# A nanobody against a bacterial SRPBCC family protein

Target, a bacterial SRPBCC family protein or one domain of it: MFEIRKTMHIPQPPARVYAAARQVEKFPEVLPNLDSARVLEDEGNGSLITEWTATLKVGPMSKKIVWTERDIWNEAELSCRFELVKGDMKVYHGNWAFIEQDGGTQVQLNVDFELGIPMLGPMVNSIANQVMEQNCDELLEGLKAIAAQEAGSAG

Starting nanobody: QVKLQQSGGGLVQPGGSLRLSCAASESIESFFMAGWYRQAPGNQRELVATIIEDGSKVYADSVKGRFTISRDNAKNTVYLQMNNLEPGDTAVYYCNLLNFMFYGSYLLYWGQGTQVTVSS

Predicted starting complex, target first:
């Protein structure tokens, strides 16, 4: 089990950053590796089933990756819990928190994951952790970009 | 889809040698990792050997000094040379290609499996 814990400051109110994060379909517009994100089902009470697609370039090849999540949004807490519904990871779940700080928002992104592949060495495990950390950093930068775009258009 | 076609298994006596091949339908040079796994009846699939993109190799303790993993990027093929085979090496052997990249998913392709049987 690996644990990623990341924070980022976004100079927008927490409710606005929360609303930006909930617009999952905007992430492909700002993240170069994501092709699409869409809501497949609204389960009620803030729970959405979302499908994500990406194209991974591996040398001369391009391969499509698809997974689905359950994203449980809580407007009163300004938070989201998410978990894998369909994908390759044995364990993949986490949460977002949007906390008032210094006139803006401290965004907390926490991810727990496990590949489910027998791995022999700490080198391979360290690389898997580094890749997921980079994915989380890119996701936070994407959110910051979305929040900045919404601030410009909300005027 | 990348397809992995395996060959080279069979029946061999103790002390013998086999070379397993795993031919990919597309380029393998950009995959982070290629590996060989094995599964004996009633057991979980276990790692035998892996080769990483920088050429580093990792082996299970039970096969060190006897097995060698290699790859030939020009032929898009991963190999497992198995020397001094023992009855405990009897299993179905699977190759794979793995690249890490995404959130709830990763790229993983498996070969169809090749039976290796070591018995007198």
């Amino acid at each position: 089990m690996f644990e990623i814990r990341k924070t980022m400051h976004i100079p927008q109110p927490p409710a606005r950053v929360y609303a930006a994060a909930r617009q999952v379909e905007k992430f492909p517009e700002v993240l170069p590796n994501l092709d699409s994100a869409r809501v497949l089902e609204d389960e009620g009470n803030g729970s959405l089933i979302t499908e994500w697609t990406a194209t991974l370039k591996v040398g001369p090849m391009s391969k499509k990756i698809v997974w689905t999540e359950r994203d449980i949004w809580n407007e009163a807490e300004l938070s989201c819990r998410f978990e894998l519904v369909k994908g390759d990871m044995k364990v993949y779940h986490g949460n977002w928190a949007f906390i008032e700080q210094d006139g803006g928002t401290q965004v907390q992104l926490n991810v727990d994951f496990e590949l489910g592949i027998p791995m022999l060495g700490p080198m391979v495990n360290s690389i898997a952790n580094q890749v997921m950390e980079q994915n989380c950093d890119e996701l936070l930068e994407g959110l910051k970009a979305i929040a900045a775009q919404e601030a410009g258009s909300a005027g | 889809q990348v397809k992995l076609q395996q060959s080279g298994g069979g029946l061999v006596q103790p002390g013998g040698s086999l070379r397993l091949s795993c031919a990919a339908s597309e380029s393998i040079e950009s995959f982070f990792m290629a590996g060989w796994y094995r599964q004996a009846p009633g057991n979980q699939r276990e790692l035998v050997a892996t080769i990483i993109e920088d050429g580093s190799k990792v082996y299970a303790d039970s096969v060190k000094g006897r097995f060698t993993i290699s790859r030939d990027n020009a032929k898009n093929t991963v190999y497992l040379q198995m020397n001094n085979l023992e009855p405990g090496d009897t299993a179905v052997y699977y190759c794979n290609l793995l690249n890490f990249m995404f959130y709830g998913s990763y790229l993983l392709y498996w070969g169809q499996g090749t039976q290796v049987t070591v018995s007198s």

The site combines target strands carrying L56, I65 and W67, a helical stretch running through V124, V131 and N135, and loops around D88 and I117. The nanobody starts out covering this largely hydrophobic surface mainly with CDR3, helped by CDR1 and framework Y37.

All structures and effects on binding here are computed, not measured. Numbering is sequential along each chain, with no antibody scheme applied. Target residues are labelled as such, and all others belong to the nanobody. Each variant is built on, and compared with, the best design so far.

## The strand face and the start of the helix

F31Y + F102Q + L107E ranks lower than the starting design. In CDR1, F31 rests on target V58, while in CDR3, F102 lies against target N33, A54, I65 and W67, and L107 against target L56, K63 and I65. The variant cannot be placed reliably. Making these mostly nonpolar contacts more polar is a plausible cause, though no single substitution can be blamed.

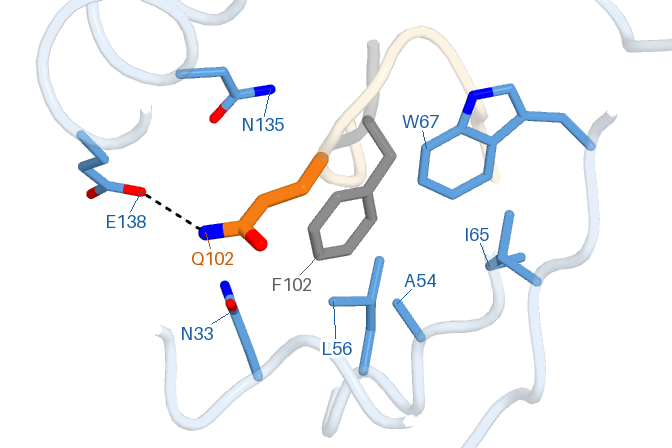
F102Q near target N33, A54, I65 and W67, with the old side chain in gray, the new one in orange and target residues in blue. Only one of the repeated predictions is pictured each time, with dashes for its possible hydrogen bonds; some don't hold up in repeat predictions, and the text doesn't count them.

V58E, in CDR2, brings a large predicted gain and is carried forward. The valine has no lasting contact, whereas the glutamate lies against target G121 and M123 and hydrogen-bonds to the M123 backbone. This is the start of a helix, where free backbone NH groups suit a carboxylate, so helix capping is a likely explanation. Elsewhere, T50 meets target V124, and Y106 gives up its hydrogen bond to the backbone of target L115.

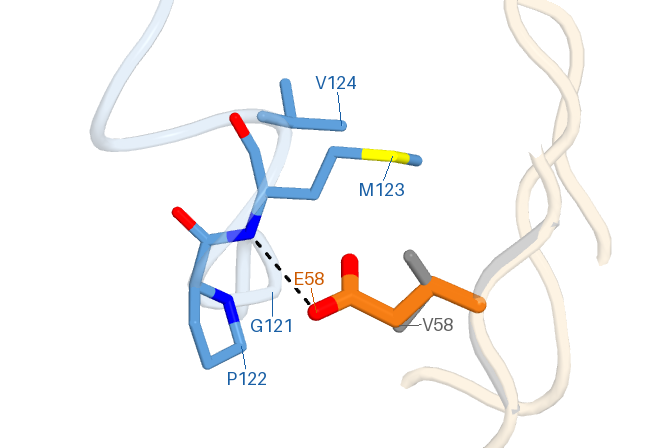
V58E beside target G121, P122, M123 and V124, with the old binder laid onto the new pose.

With Y103E in CDR3, the design ranks far lower. The tyrosine contacts target W67 and N135; the glutamate keeps only W67, and neighbouring F102 loses target N33. A charge probably costs too much to desolvate in such nonpolar surroundings.

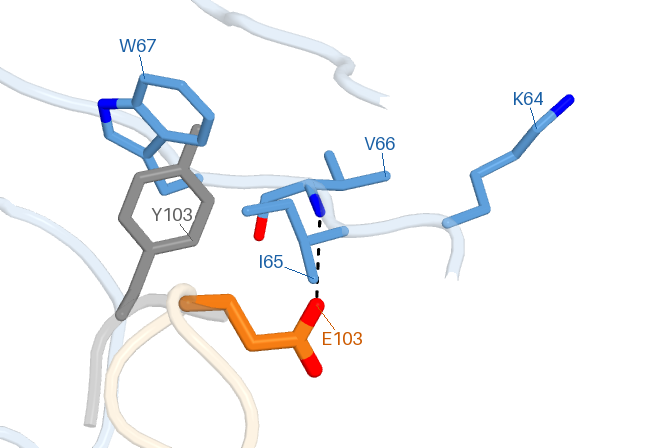
Y103E with target K64, I65, V66 and W67, the old binder laid onto the new pose.

## The centre of CDR3

F100W + M101Y + Y106M gives a large predicted loss. In the best design so far, F100 has no stable contact and M101 only grazes target V131 and N135. Their larger replacements find partners, W100 on target A128 and Y101 on target I65. M106 retains target D88 and L115 and adds a backbone hydrogen bond to D88, but loses the tyrosine's contact with target I117. New contacts evidently need not mean a better fit.

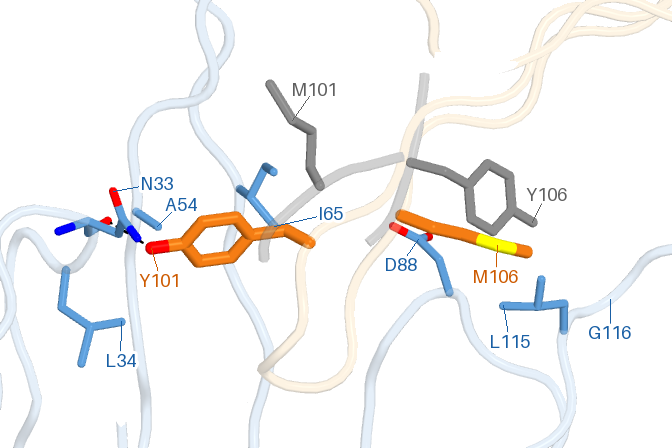
M101Y and Y106M with target N33, A54, I65, D88 and L115.

M101Y alone also ranks lower, though less severely. The tyrosine settles on target L56, away from the helix, while T50 loses target V124 and Y106 loses target L115. The rigid ring may displace the loop where a flexible methionine is accommodated. The deeper loss in the previous variant suggests that F100W or Y106M adds a cost of its own.

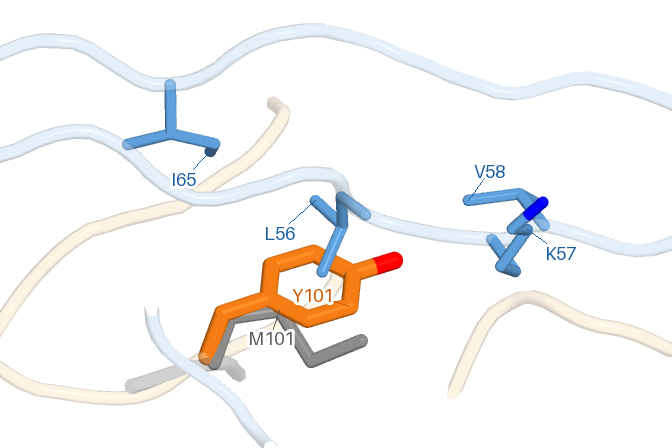
M101Y beside target L56, K57, V58 and I65.

For S56G + Y103E + L107N, the predicted loss is large, and no dependable complex emerges. S56, in CDR2, only brushes target M123, whereas L107 rests on target L56 and K63, and Y103 on target W67 and N135. Y103E is already very costly alone, so this says little about the other two.

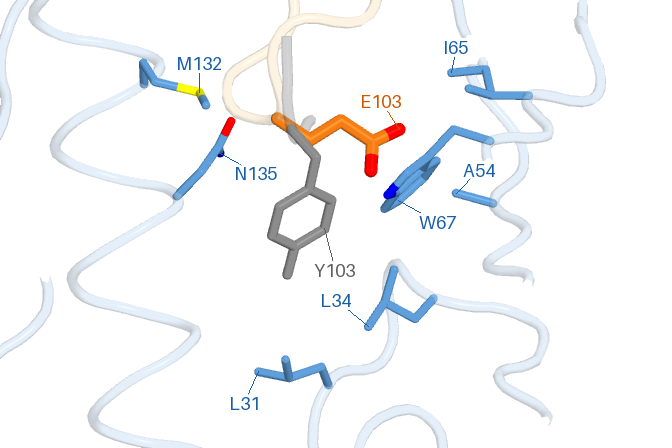
Y103E near target L34, W67, M132 and N135, with the variant laid onto the earlier design's pose.

F31V + E58A + G104A ranks lower. A104 does more than the glycine, which barely reaches target M89: it contacts target W67, L84 and Y92 and forms backbone hydrogen bonds with target D88 and M89. But V31 and nearby S30 both come away from target V58, and A58 cannot make the glutamate's hydrogen bond to target M123. Those losses may outweigh whatever the methyl at 104 offers.

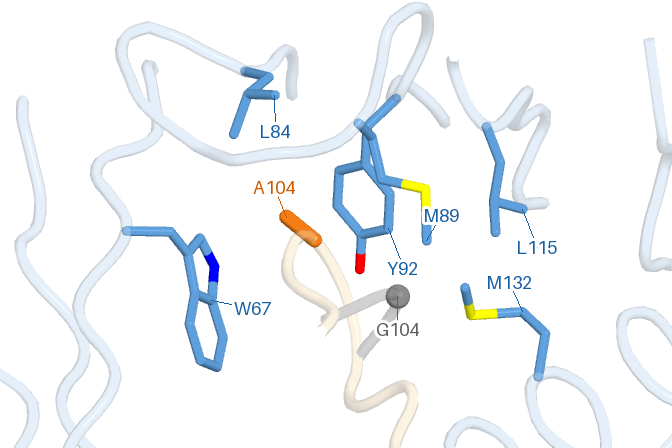
G104A among target W67, L84, M89 and Y92.

K57T + F100Y + Y103L ranks higher and becomes the best design so far. Position 57, in CDR2, skims target M123 with either side chain. Y100 finds target L56 and I65, where the phenylalanine had no steady partner. L103 keeps target W67 and N135, adds target Y92 and L139, and makes a backbone hydrogen bond to N135. Leucine seems well suited to this recess between strands and helix, but its share of the gain is not isolated.

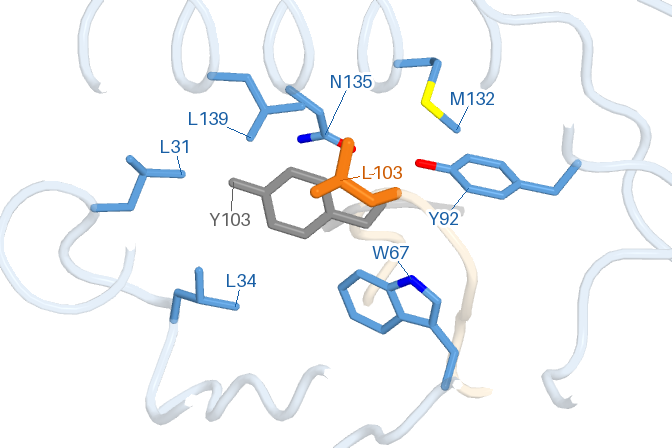
Y103L among target W67, Y92, M132, N135 and L139.

F102H + L103K + L107R produces a large predicted loss. F102 now contacts target A54, W67 and N135, L103 occupies its recess, and L107 lies on target K63 and I65. The variant has no trustworthy pose. Polar and positive groups probably suit these spots poorly, and an arginine at 107 could also be repelled by target K63.

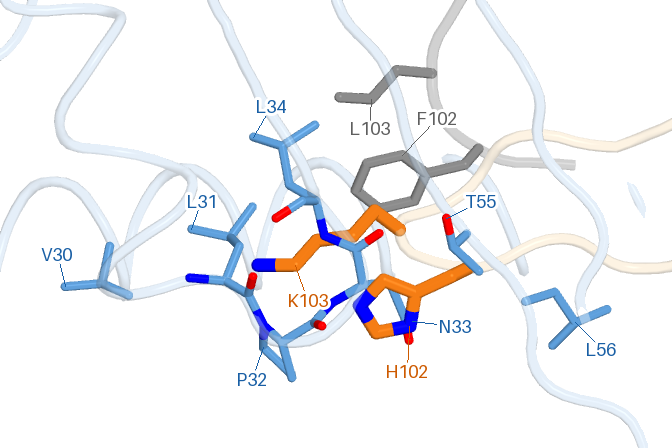
L103K and F102H near target L31, N33, L34 and L56, with the variant laid onto the earlier design's pose.

## The helix face and the flanking loops

Y100L + L108S, both in CDR3, yields a predicted gain, and both are kept. Position 100 changes sides, from target L56 and I65 on the strands to target I127, A128 and V131 on the helix, an aliphatic patch that should suit leucine. S108 retains only a trace of the old contact with target I117, but framework Y37 picks up that residue and hydrogen-bonds to the backbone of target M119. S30 gains target M61, while T50, I52 and L103 lose target V124, I127 and Y92, respectively. The interface rearranges broadly, and the credit cannot be divided.

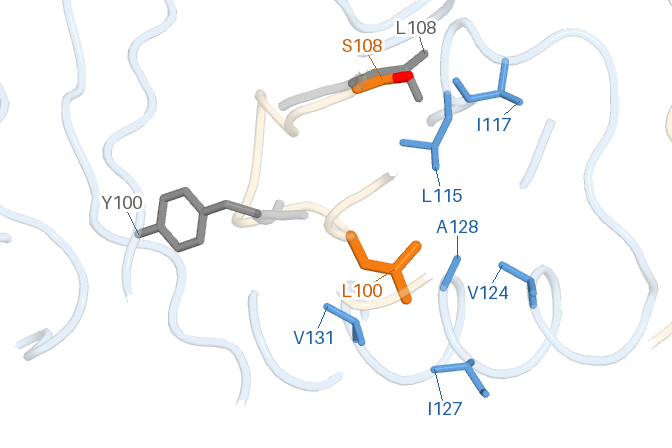
Y100L and L108S with target I117, I127, A128 and V131, the old binder laid onto the new pose.

Further along CDR3, G104P + S105G + Y106F ranks lower. P104 presses on target W67, M89 and Y92, which the glycine only skims, but G105 gives up the serine's packing on target I65 and W67. F106 preserves the ring's contacts with target D88, M89, L115 and I117, yet loses the hydrogen bonds to the backbone of target D88 and G116. Framework contacts with target I117 and M119 also go. The missing hydroxyl and altered loop geometry are both plausible causes.

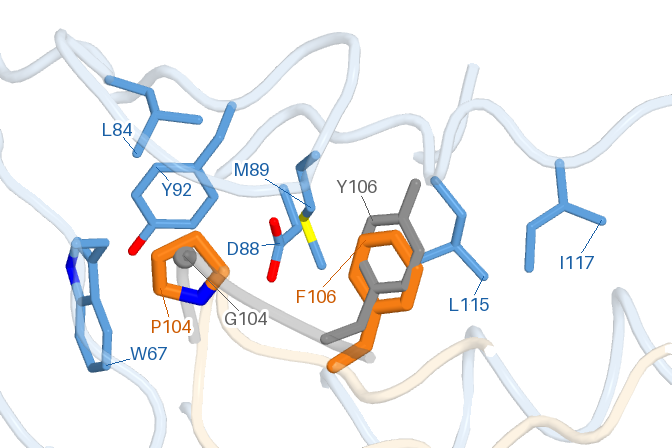
Y106F and G104P with target W67, D88, M89, Y92, L115 and I117.

A large predicted loss follows N96V + Y106A + L107A. V96, at the base of CDR3, firms up a marginal contact with target I117. However, A106 keeps only target M89, and A107 leaves target L56, K63 and I65 for target D88. Framework R45 and L47 also lose target P118 and M119. Shortening two well-packed side chains probably removes more than the valine supplies.

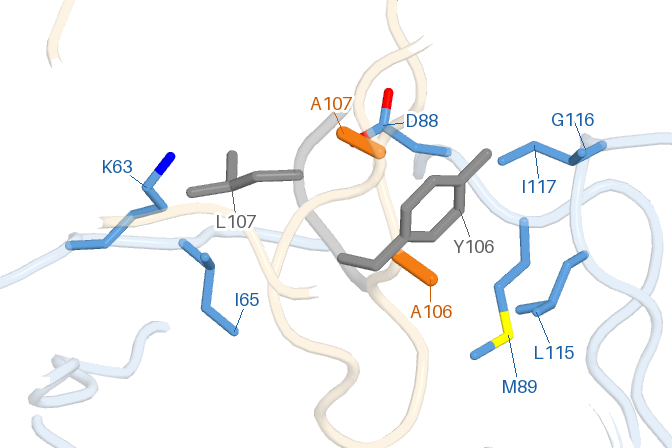
Y106A and L107A with target K63, I65, D88, M89, L115 and I117.

F102K + Y106D + L107M ranks far lower, with no reliable placement. Charges replace the ring of F102, which lies on target N33, L34, A54, W67 and N135, and the ring of Y106, beside the acidic target D88. Either could be disruptive, which leaves the milder change at 107 unreadable.

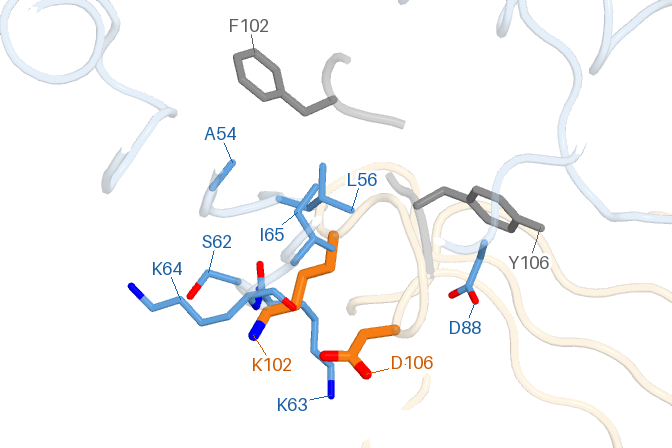
F102K and Y106D near target A54, L56, I65 and D88, with the variant laid onto the earlier design's pose.

In CDR1, F32Y gives a predicted loss. Either ring contacts target I127, so the local packing does not explain it. E58 loses target G121 and L100 loses target A128, while framework W110 gains target I117, hinting that the hydroxyl shifts how the nanobody sits on the helix.

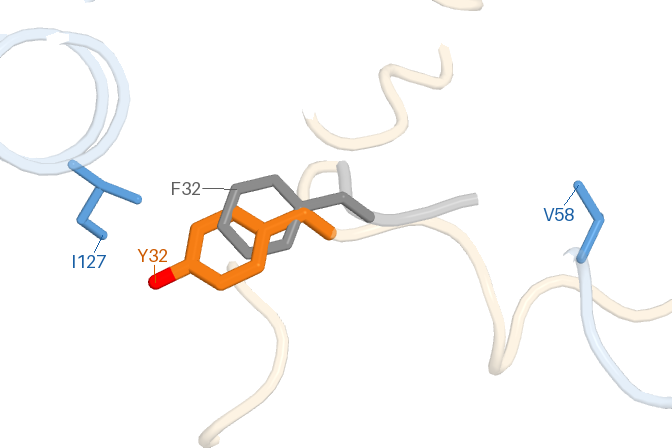
F32Y beside target V58 and I127.

The isomeric swap L100I ranks lower. Leucine spans target I127, A128 and V131; isoleucine keeps only V131 and turns toward target L56. Some peripheral contacts appear, but M33 loses target L120 and Y37 its hydrogen bond to target M119. Branching next to the backbone seems to fit this helix face less well, despite similar hydrophobicity.

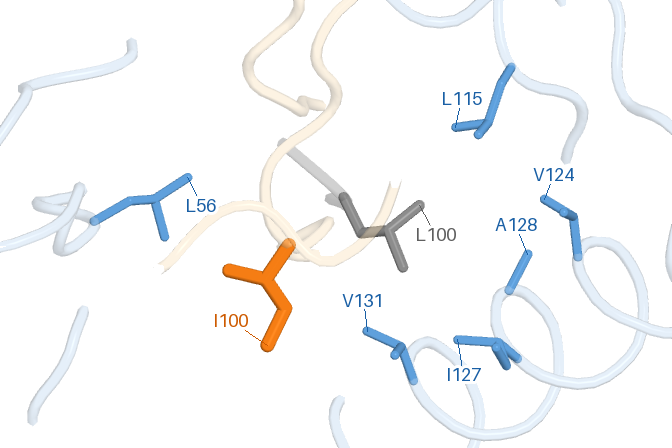
L100I with target L56, I127, A128 and V131.

## The methionine pocket and the base of CDR3

N96S + M101T comes with a large predicted loss. In the best design so far, M101 is enclosed by target M89, F113, L115, A128, V131 and M132, whereas the threonine contacts only target I65. S96 loses the asparagine's faint touch on target I117, and Y37 and R45 lose contacts along the same target loop. The vacated pocket is the likelier cause, although M101T is not tested alone.

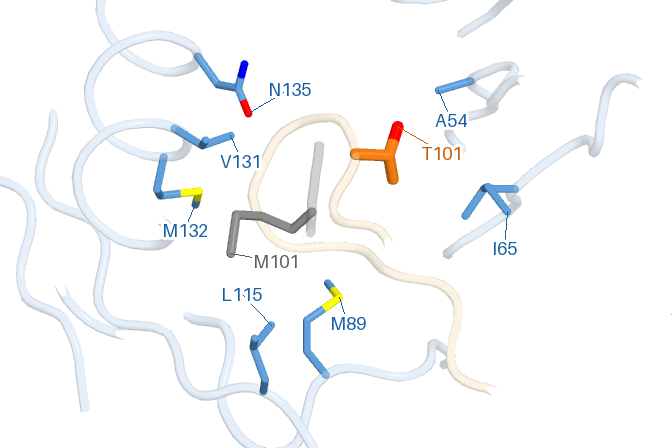
M101T with target I65, M89, L115, V131 and M132.

L98V ranks far lower. The leucine bridges target L115 and I117, and the shorter valine reaches only I117. L100 also loses target I127, and Y37 its hydrogen bond to target M119. So large an effect from one carbon suggests that L98 helps seat the surrounding interface.

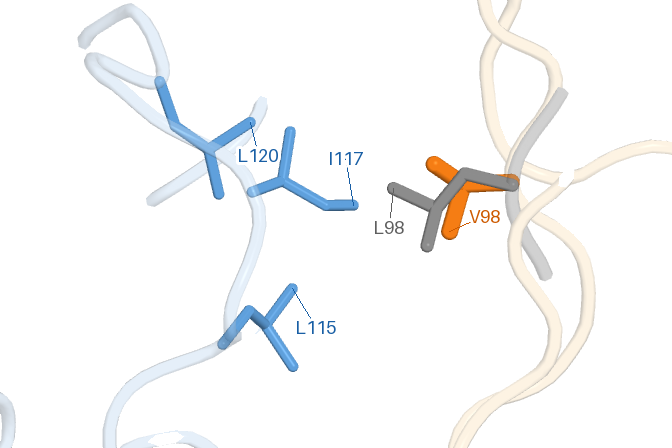
L98V beside target L115, I117 and L120.

With S30N + G104A + Y106F, the predicted loss is large. N30, in CDR1, trades target M61 for target V58 and G59, and A104 packs against target W67 and Y92. F106 again keeps the ring contacts but loses the hydrogen bonds to target D88 and G116, and L47 leaves target M119. Both variants containing Y106F fare worse, which points to the hydroxyl without proving its role.

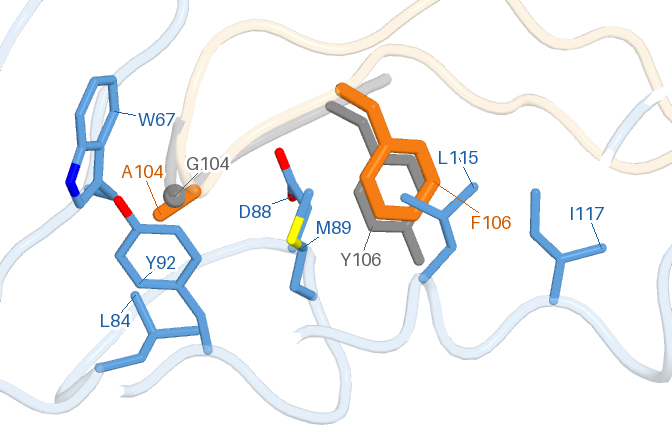
Y106F and G104A with target W67, D88, M89, Y92, L115 and I117.

## The interface as a whole

The best design overall carries K57T + V58E + F100L + Y103L + L108S. It ranks far higher than the start, and its interface is predicted with confidence.

Final nanobody: QVKLQQSGGGLVQPGGSLRLSCAASESIESFFMAGWYRQAPGNQRELVATIIEDGSTEYADSVKGRFTISRDNAKNTVYLQMNNLEPGDTAVYYCNLLNLMFLGSYLSYWGQGTQVTVSS

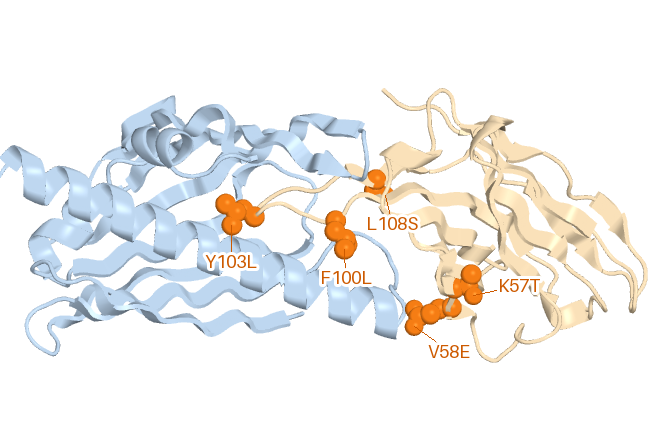
The final complex, with the target in pale blue, the nanobody in pale orange and side chains that differ from the start as orange spheres.

The predictions favor a hydrophobic CDR3 with closely matched shapes: leucine at 98 against target L115 and I117, leucine at 100 along the helix, and a long, flexible methionine at 101 in the pocket by target F113 and M132. Phenylalanine at 102 and leucines at 103 and 107 cover the area around target W67 and I65, although the evidence for those choices comes mostly from combined substitutions.

Around that core, they favor polar groups that meet the target's backbone: glutamate at 58 at the start of the helix, the clearest single gain, and tyrosine at 106 by target D88 and G116. F32 on target I127, the E26 salt bridge to target K63, and framework Y37, R45 and L47 along the target's I117–L120 loop complete the modelled interface.

The changes to avoid, on these predictions, are charge in the hydrophobic core, β-branched side chains at 98 or 100, and tyrosine at 32 or 101. No variant that replaces G104 or Y106 ranks higher, even when it adds contacts.